The starting design is an antibody Fv whose heavy chain (HC) lies across several strands of a PLAT domain-containing protein from Bacteroidota, while its light chain (LC) meets neighbouring loops and a helix. Nothing here was measured: structures and binding effects alike are computational predictions.

Target: MQELNDLELSLLEGLTAKYPQLQSHILFLKVSERKATGEGLDVTLEYVVFNNEFDDTNALFSNGENIEIKGLKEGLSYVIDVTMGQITSIEFSTYKEKWDGKLTDFKILKAE

Starting design: VH: QVQLVQSGAEVKKPGASVKVSCKASGYSFLHSPMHWVRQAPGQGLEWMGYIKPPSGLKKYNEKFRGKATMTSDTSASTAYMELSSLRSDDTAVYYCARMNRIDTDSSYWGQGTTVTVSS VL: DIVMTQSPSTLSASVGDRVTITCKASQDVNNWLAWYQQKPGKAPKLLISDASTLQSGVPSRFSGSGSGTEFTLTISSLQPDDFATYFCQQHQNTPYTFGQGTKLEIK

Predicted structure:
């Protein structure tokens, strides 16, 4: 299991602004896999030692921020999957560009 | 200019299926969730679910689980909704829409696709 | 599911009137509420997002207020173009339910 990186943490904080009940979940999340898909990156999340009940929250969340990455002309979009109160994944997608899936030299552009 | 253009009206018999298409103009538009909403004759609006291209991640309203199947084709900038085992109470206008964001494109709706199910 | 209840179901009014439509949620939806206008044979049009944020191109006579479980749409001086059906929708949690609608008719 790997730790959440700064980008993943920043996006999850955006999620918890809309769903404050999920804020306590972040300390218990680890990354089980980061899988590059050629034009995206699929980040699978797992809970470690989480003993609270999950609510019925279901969402595919994005605040609409664009993520600039060195080497991509259009940057990245993202979505966070919440299923029955569990934060299950973060999916990053390019705009039809090839990408190695490395989250380095990024800048988050504010959504308005 | 952002546009959502849906496939034409369909008349079906009970037990058949129908696949409604929604083609998006607007390159970045396919990386936002695409919603499906129905409106039965003389009735209000019902949210059916949404799908996020390109992965096809989706959430359904439980009411339509097993009835509706949402898919997308990012190369064609098109979302699809298939309704199976049609009954007369599936008669409605079906809209695709983009409606969960205030900071980008304003809410954009397809023109609607009328599906009529009659024996 | 979060039930959205609008009142009134039908409202008769004259040009120049001030009208108010209310929407109640069965659970707290914070400010995650939108208002739509729909004319016959047309798709809905977003008027207001996040309870009170007026959308671009929507006349300033439209306003929204409220938070939590109770919300209002106000038209300060009704115009001929405003006769339509109005819906609220919550975006707090799926299914993103709509109110049953309020038909605004000319008196």
């Amino acid at each position: 299991m790997q730790e959440l990186n700064d980008l993943e943490l920043s996006l999850l904080e955006g999620l918890t602004a809309k769903y404050p009940q999920l804020q306590s979940h972040i300390l218990f999340l680890k990354v089980s896999e980061r899988k590059a898909t050629g034009e995206g990156l699929d980040v699978t999340l797992e809970y470690v030692v989480f003993n609270n009940e999950f609510d019925d929250t279901n969402a595919l969340f994005s605040n609409g921020e664009n993520i600039e990455i060195k080497g991509l002309k259009e940057g990245l979009s993202y979505v966070i999957d919440v299923t029955m109160g569990q934060i299950t994944s973060i999916e990053f997608s390019t705009y039809k560009e090839k990408w190695d899936g490395k989250l380095t030299d990024f800048k988050i552009l504010k959504a308005e | 200019q952002v546009q959502l253009v849906q496939s034409g009206a369909e008349v079906k018999k009970p037990g058949a299926s129908v696949k409604v298409s929604c083609k998006a103009s607007g390159y970045s538009f396919l990386h936002s969730p695409m919603h499906w909403v129905r409106q039965a004759p003389g009735q209000g609006l019902e949210w059916m679910g949404y799908i996020k291209p390109p992965s096809g991640l989706k959430k359904y309203n439980e009411k339509f689980r097993g009835k509706a199947t949402m898919t997308s084709d990012t190369s064609a900038s098109t979302a699809y909704m298939e309704l199976s085992s049609l009954r007369s109470d599936d008669t409605a206008v079906y809209y695709c829409a983009r409606m969960n964001r205030i900071d980008t494109d304003s809410s954009y709706w397809g023109q609607g696709t009328t599906v009529t199910v009659s024996s | 599911d979060i039930v959205m209840t609008q009142s009134p179901s039908t409202l008769s009014a004259s040009v120049g009137d001030r009208v108010t439509i209310t929407c109640k949620a069965s659970q707290d939806v914070n400010n995650w509420l939108a208002w739509y206008q729909q004319k016959p044979g047309k798709a809905p049009k977003l008027l207001i997002s996040d309870a009170s944020t007026l959308q671009s191109g929507v006349p300033s006579r439209f306003s929204g207020s409220g938070s939590g479980t109770e919300f209002t749409l106000t038209i300060s001086s009704l115009q001929p173009d405003d006769f339509a059906t109005y819906f609220c929708q919550q975006h707090q949690n799926t299914p993103y339910t709509f109110g049953q609608g309020t038909k605004l008719e000319i008196k």

Numbering runs sequentially along each chain, not by an antibody scheme. Binder residues are marked HC or LC; unmarked residues are the target's. Each design is compared with its parent, the best design so far.

HC Lys52 rests against Val79. Would HC K52Y improve on the parent?

Prediction: No, a large setback. No reliable pose emerges, so it is unclear why the ring fares badly beside a hydrophobic residue.

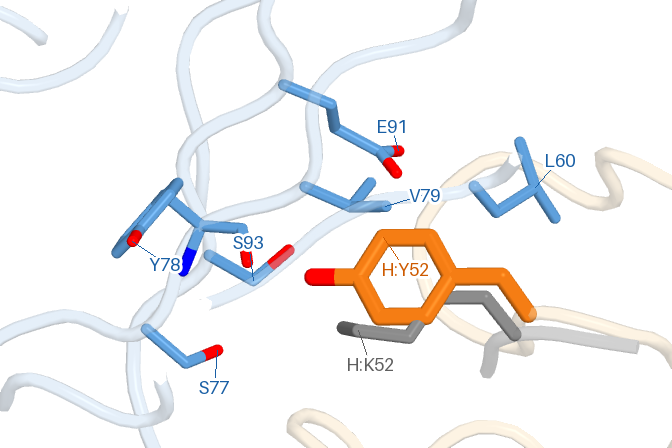
HC K52Y near Ser77, Tyr78 and Val79, with the old side chain gray, the new one orange and target residues blue. In every panel, a dashed line is a polar contact in that particular model; a bond that most other predictions lack is treated as absent in the text.

LC Thr94 touches Asn58 and hydrogen-bonds to its backbone. Does LC T94V leave binding unchanged?

Prediction: No, binding drops sharply, with no trustworthy pose. Valine keeps threonine's branched shape but lacks its hydroxyl, which may matter in this parent.

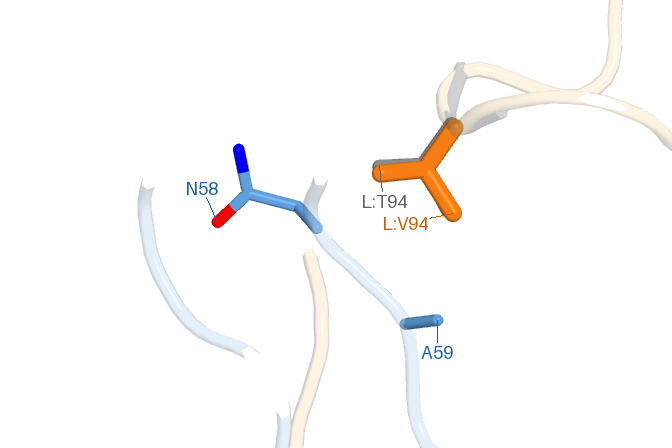
LC T94V beside Asn58 and Ala59.

LC Asn93 touches Thr57 and hydrogen-bonds to the backbones of Asp56 and Asn58. Does LC N93K raise, lower or preserve binding?

Prediction: It lowers it greatly, leaving the placement uncertain. A long lysine probably cannot reproduce the short amide's bonds to this loop.

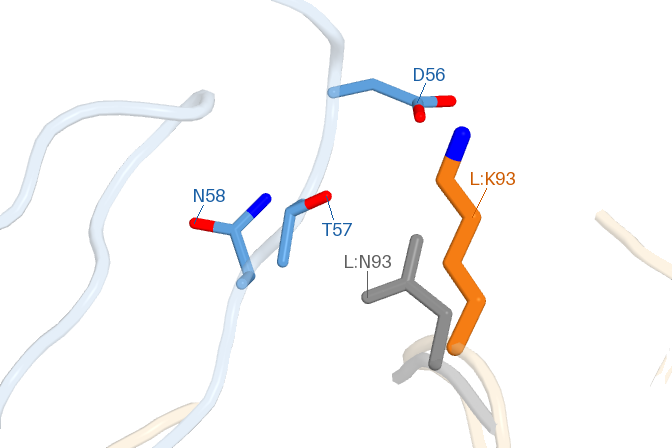
LC N93K beside Asp56, Thr57 and Asn58.

HC Pro33 makes no steady contact. Do you think HC P33F holds the target more firmly than the parent does?

Prediction: No, far less firmly. The model finds no convincing arrangement, so contacts offer no explanation.

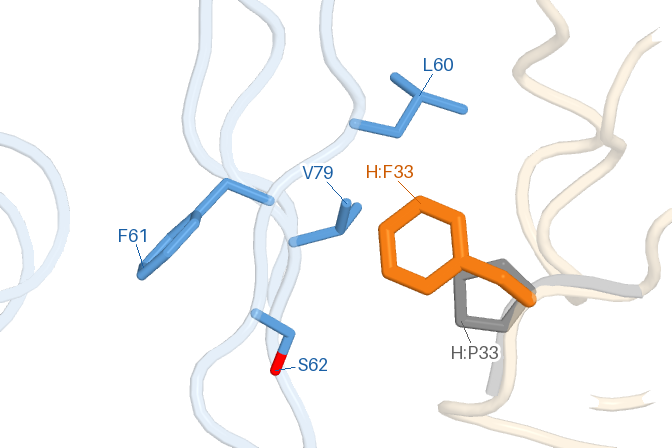
HC P33F near Leu60, Phe61, Ser62 and Val79.

HC Leu57 touches Leu60 and Glu91, and HC Asp103 grazes Gly64. HC Lys59 lies against Ala59 and Leu60, forms a salt bridge with Asp81, and hydrogen-bonds to Thr83 and the Val82 backbone. With HC L57V/K59R/D103Y, would binding get stronger?

Prediction: No, it would weaken greatly, with no settled pose. Disturbing the lysine's network is a plausible cause, but no swap is isolated.

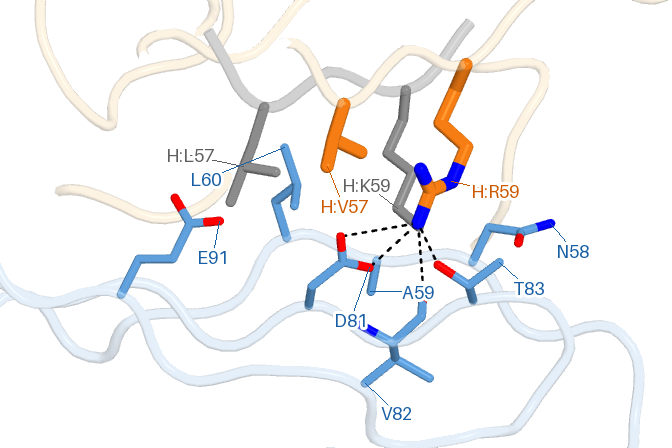
HC L57V/K59R near Leu60, Asp81, Thr83 and Glu91.

HC Tyr50 touches Leu60 and hydrogen-bonds to its backbone, HC Ser55 bonds to Glu91, and LC Trp32 leans on Lys18. Would HC Y50W/HC S55T/LC W32Y improve on the parent?

Prediction: No, a large setback, without a dependable pose. Each swap stays within a chemical family, but the altered shapes may not fit.

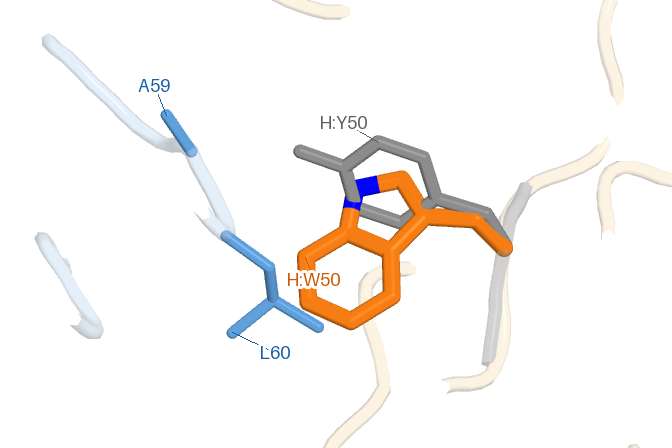
HC Y50W beside Ala59 and Leu60.

HC His31 contacts Ser77, Ser93 and Tyr95, hydrogen-bonding to Ser77 and the Thr94 backbone. HC Pro54 brushes Ser93, and LC Thr94 bonds to Asn58. Does HC H31I/HC P54F/LC T94L leave binding unchanged?

Prediction: No, binding falls steeply and the pose is unresolved. These hydrophobic replacements may suit their polar neighbours poorly.

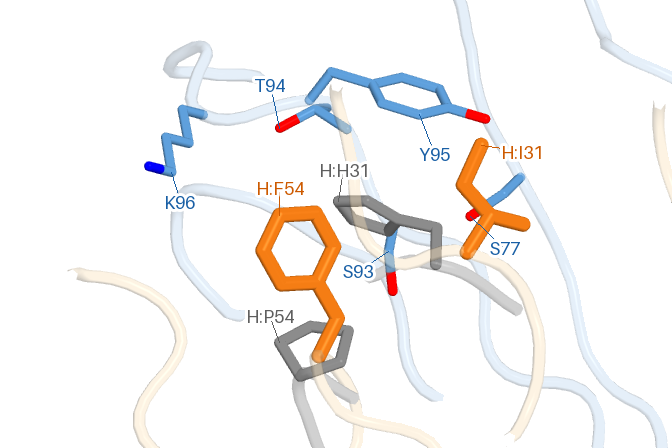
HC H31I/P54F near Ser77, Ser93 and Tyr95.

HC Pro54 only just reaches Ser93. Does HC P54A raise, lower or preserve binding?

Prediction: It lowers it greatly, and no clear pose forms. So faint a contact hardly explains this; proline's rigid ring may instead shape the CDR-H2 loop.

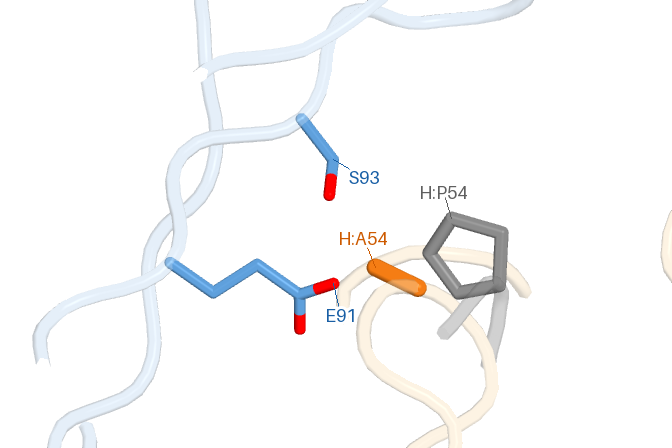
HC P54A near Glu91 and Ser93.

HC Lys52 touches Val79, HC Leu57 touches Leu60 and Glu91, and LC Thr94 bonds to the Asn58 backbone. Would you expect HC K52Y/HC L57K/LC T94V to hold the target more firmly?

Prediction: Yes, far more firmly, and this design becomes the parent. HC Tyr52 lies against Tyr78 and Val79 and hydrogen-bonds to Ser77. HC Lys57 still touches Leu60 while forming salt bridges with Asp81 and Glu91. LC Val94 bonds to Asn58 backbone to backbone, which needs no hydroxyl.

Lysine seems well suited here, offering a hydrocarbon stem to the leucine and a positive tip to the acids. The other two swaps each fared badly alone, so it may be what accommodates them. It is never tried alone, however, and the gain belongs to the combination.

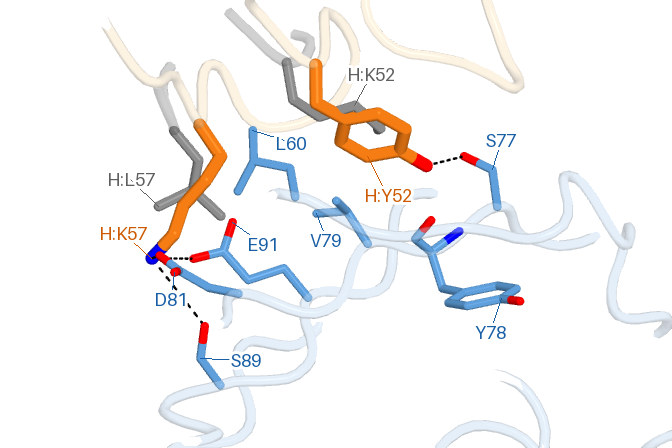
HC K52Y/L57K near Ser77, Val79, Asp81 and Glu91.

In this parent, HC Ser28 has no steady contact. With HC S28N, would binding get stronger?

Prediction: No, it would weaken. HC Asn28 reaches Tyr95 and HC His31 picks up Gly64, added contacts that do not explain the loss.

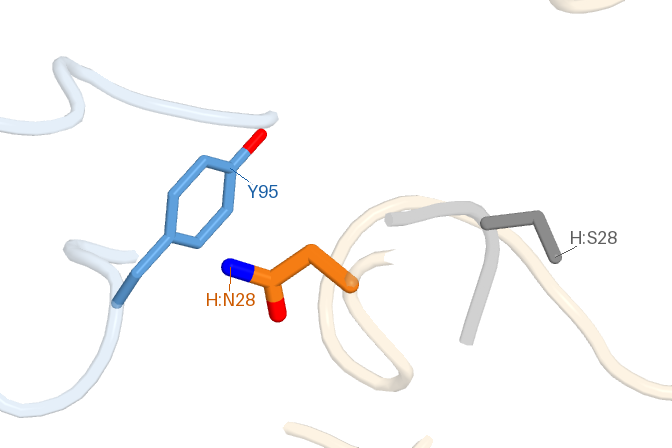
HC S28N beside Tyr95.

HC Leu30 touches Tyr95 and bonds through its backbone to Ser77, HC Asn100 has no steady contact, and LC Trp32 rests on Lys18. Would HC L30R/HC N100L/LC W32I improve on the parent?

Prediction: No, a large setback, with no credible pose. Losing the broad aromatic face against Lys18 may contribute, though any of the swaps could be responsible.

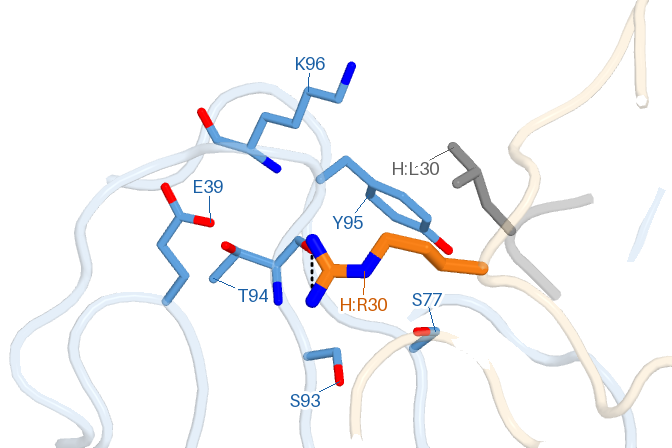
HC L30R near Ser77, Tyr95 and Lys96.

HC Lys57 touches Leu60 and pairs with Asp81 and Glu91. Does HC K57R leave binding unchanged?

Prediction: Yes, about unchanged, so the parent stays. Arginine keeps the same packing and salt bridges, and HC Tyr52 gains a hydrogen bond to Ser93. Either long, positive side chain appears to serve.

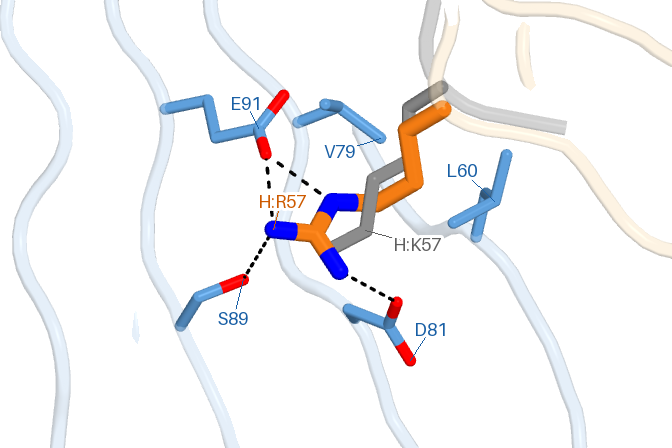
HC K57R near Leu60, Asp81 and Glu91.

HC Tyr50 bonds to the Leu60 backbone, HC Ile102 grazes Asn63, and LC Asn93 touches Thr57 and bonds to the Asp56 and Asn58 backbones. Does HC Y50F/HC I102W/LC N93S raise, lower or preserve binding?

Prediction: It lowers it. HC Trp102 reaches Leu60, Ser62 and Val79, and LC Gln92 settles against Tyr19. But HC Phe50 touches Leu60 without a hydrogen bond, and LC Ser93 keeps only the bond to Asn58. The lost backbone bonds may outweigh the added packing.

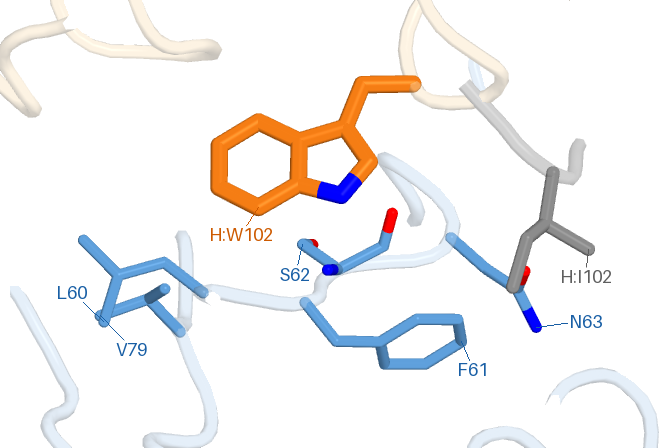
HC I102W near Leu60, Ser62, Asn63 and Val79.

HC Pro33 has no steady contact in the current parent either. Do you think HC P33F holds the target more firmly here?

Prediction: Yes, more firmly, and this design becomes the parent. HC Phe33 nestles against Leu60, Phe61, Ser62 and Val79, a largely hydrophobic patch that plausibly suits a ring. HC Tyr52 gains contact with Ser62 but loses its bond to Ser77, HC Pro54 trades packing against Ser93 for a backbone hydrogen bond, and HC Ser55 lets go of Glu91.

The same swap fared very badly in the starting design, so its benefit apparently depends on the swaps adopted since.

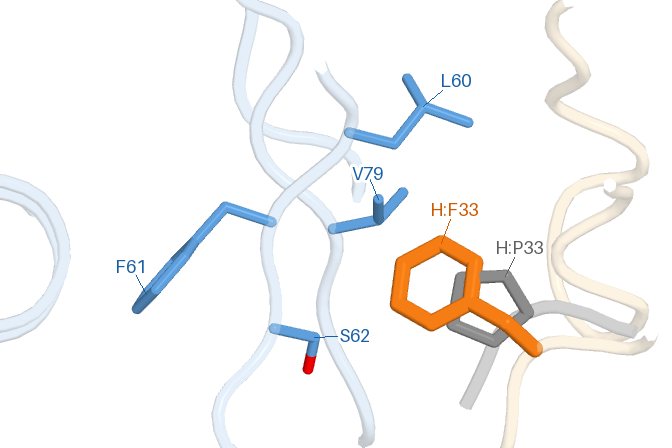
HC P33F with Leu60, Phe61, Ser62 and Val79.

HC His31 now touches Asn66, Ser77 and Tyr95, hydrogen-bonding to Tyr95. HC Tyr52 contacts Ser62, Tyr78 and Val79 and bonds to the Tyr78 backbone, while LC Val94 holds Asn58. With HC H31N/HC Y52I/LC V94L, would binding get stronger?

Prediction: No, it would weaken greatly. HC Asn31 engages only Ser77, HC Ile52 touches Leu60 and Val79 without a hydrogen bond, and LC Leu94 keeps Asn58 and adds Ala59. Elsewhere, HC Phe33 loses Phe61, HC Pro54 its bond to Ser93, and HC Lys59 a bond to Asn58. Removing both polar rings may loosen the wider interface, though the swaps' effects cannot be separated.

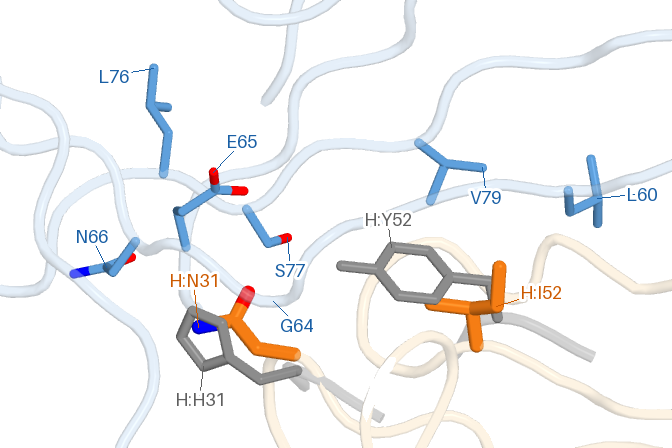
HC H31N/Y52I near Leu60, Asn66, Ser77 and Val79.

The best design overall carries HC P33F/HC K52Y/HC L57K/LC T94V and is predicted to bind far better than the start, in a well-defined pose.

Final design: VH: QVQLVQSGAEVKKPGASVKVSCKASGYSFLHSFMHWVRQAPGQGLEWMGYIYPPSGKKKYNEKFRGKATMTSDTSASTAYMELSSLRSDDTAVYYCARMNRIDTDSSYWGQGTTVTVSS VL: DIVMTQSPSTLSASVGDRVTITCKASQDVNNWLAWYQQKPGKAPKLLISDASTLQSGVPSRFSGSGSGTEFTLTISSLQPDDFATYFCQQHQNVPYTFGQGTKLEIK

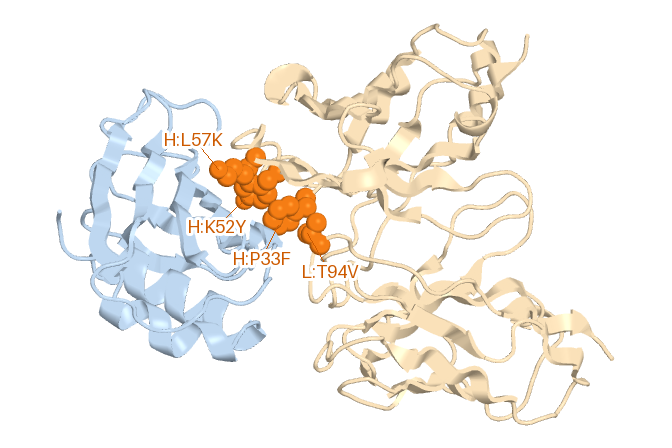
The whole final complex, with the target pale blue, the binder pale orange and side chains that differ from the start as orange spheres.

Against this target, the predictions favor aromatic rings over the Leu60 and Val79 patch: phenylalanine at HC 33, with tyrosines at HC 50 and HC 52 that also bond to the target's backbone. They favor long, positive side chains facing Asp81 and Glu91, with lysine or arginine at HC 57 and lysine retained at HC 59. Around this core, they favor keeping HC His31 against Tyr95, HC Pro54 in its loop, LC Trp32 on Lys18, and LC Asn93 and LC Val94 along the loop at Asn58.

They disfavor giving up backbone hydrogen bonds for extra bulk, or removing a proline merely because it touches little. They also caution against moving swaps between parents: HC Phe33, HC Tyr52 and LC Val94 each lower predicted binding when placed alone in the starting design, yet all belong to the best one.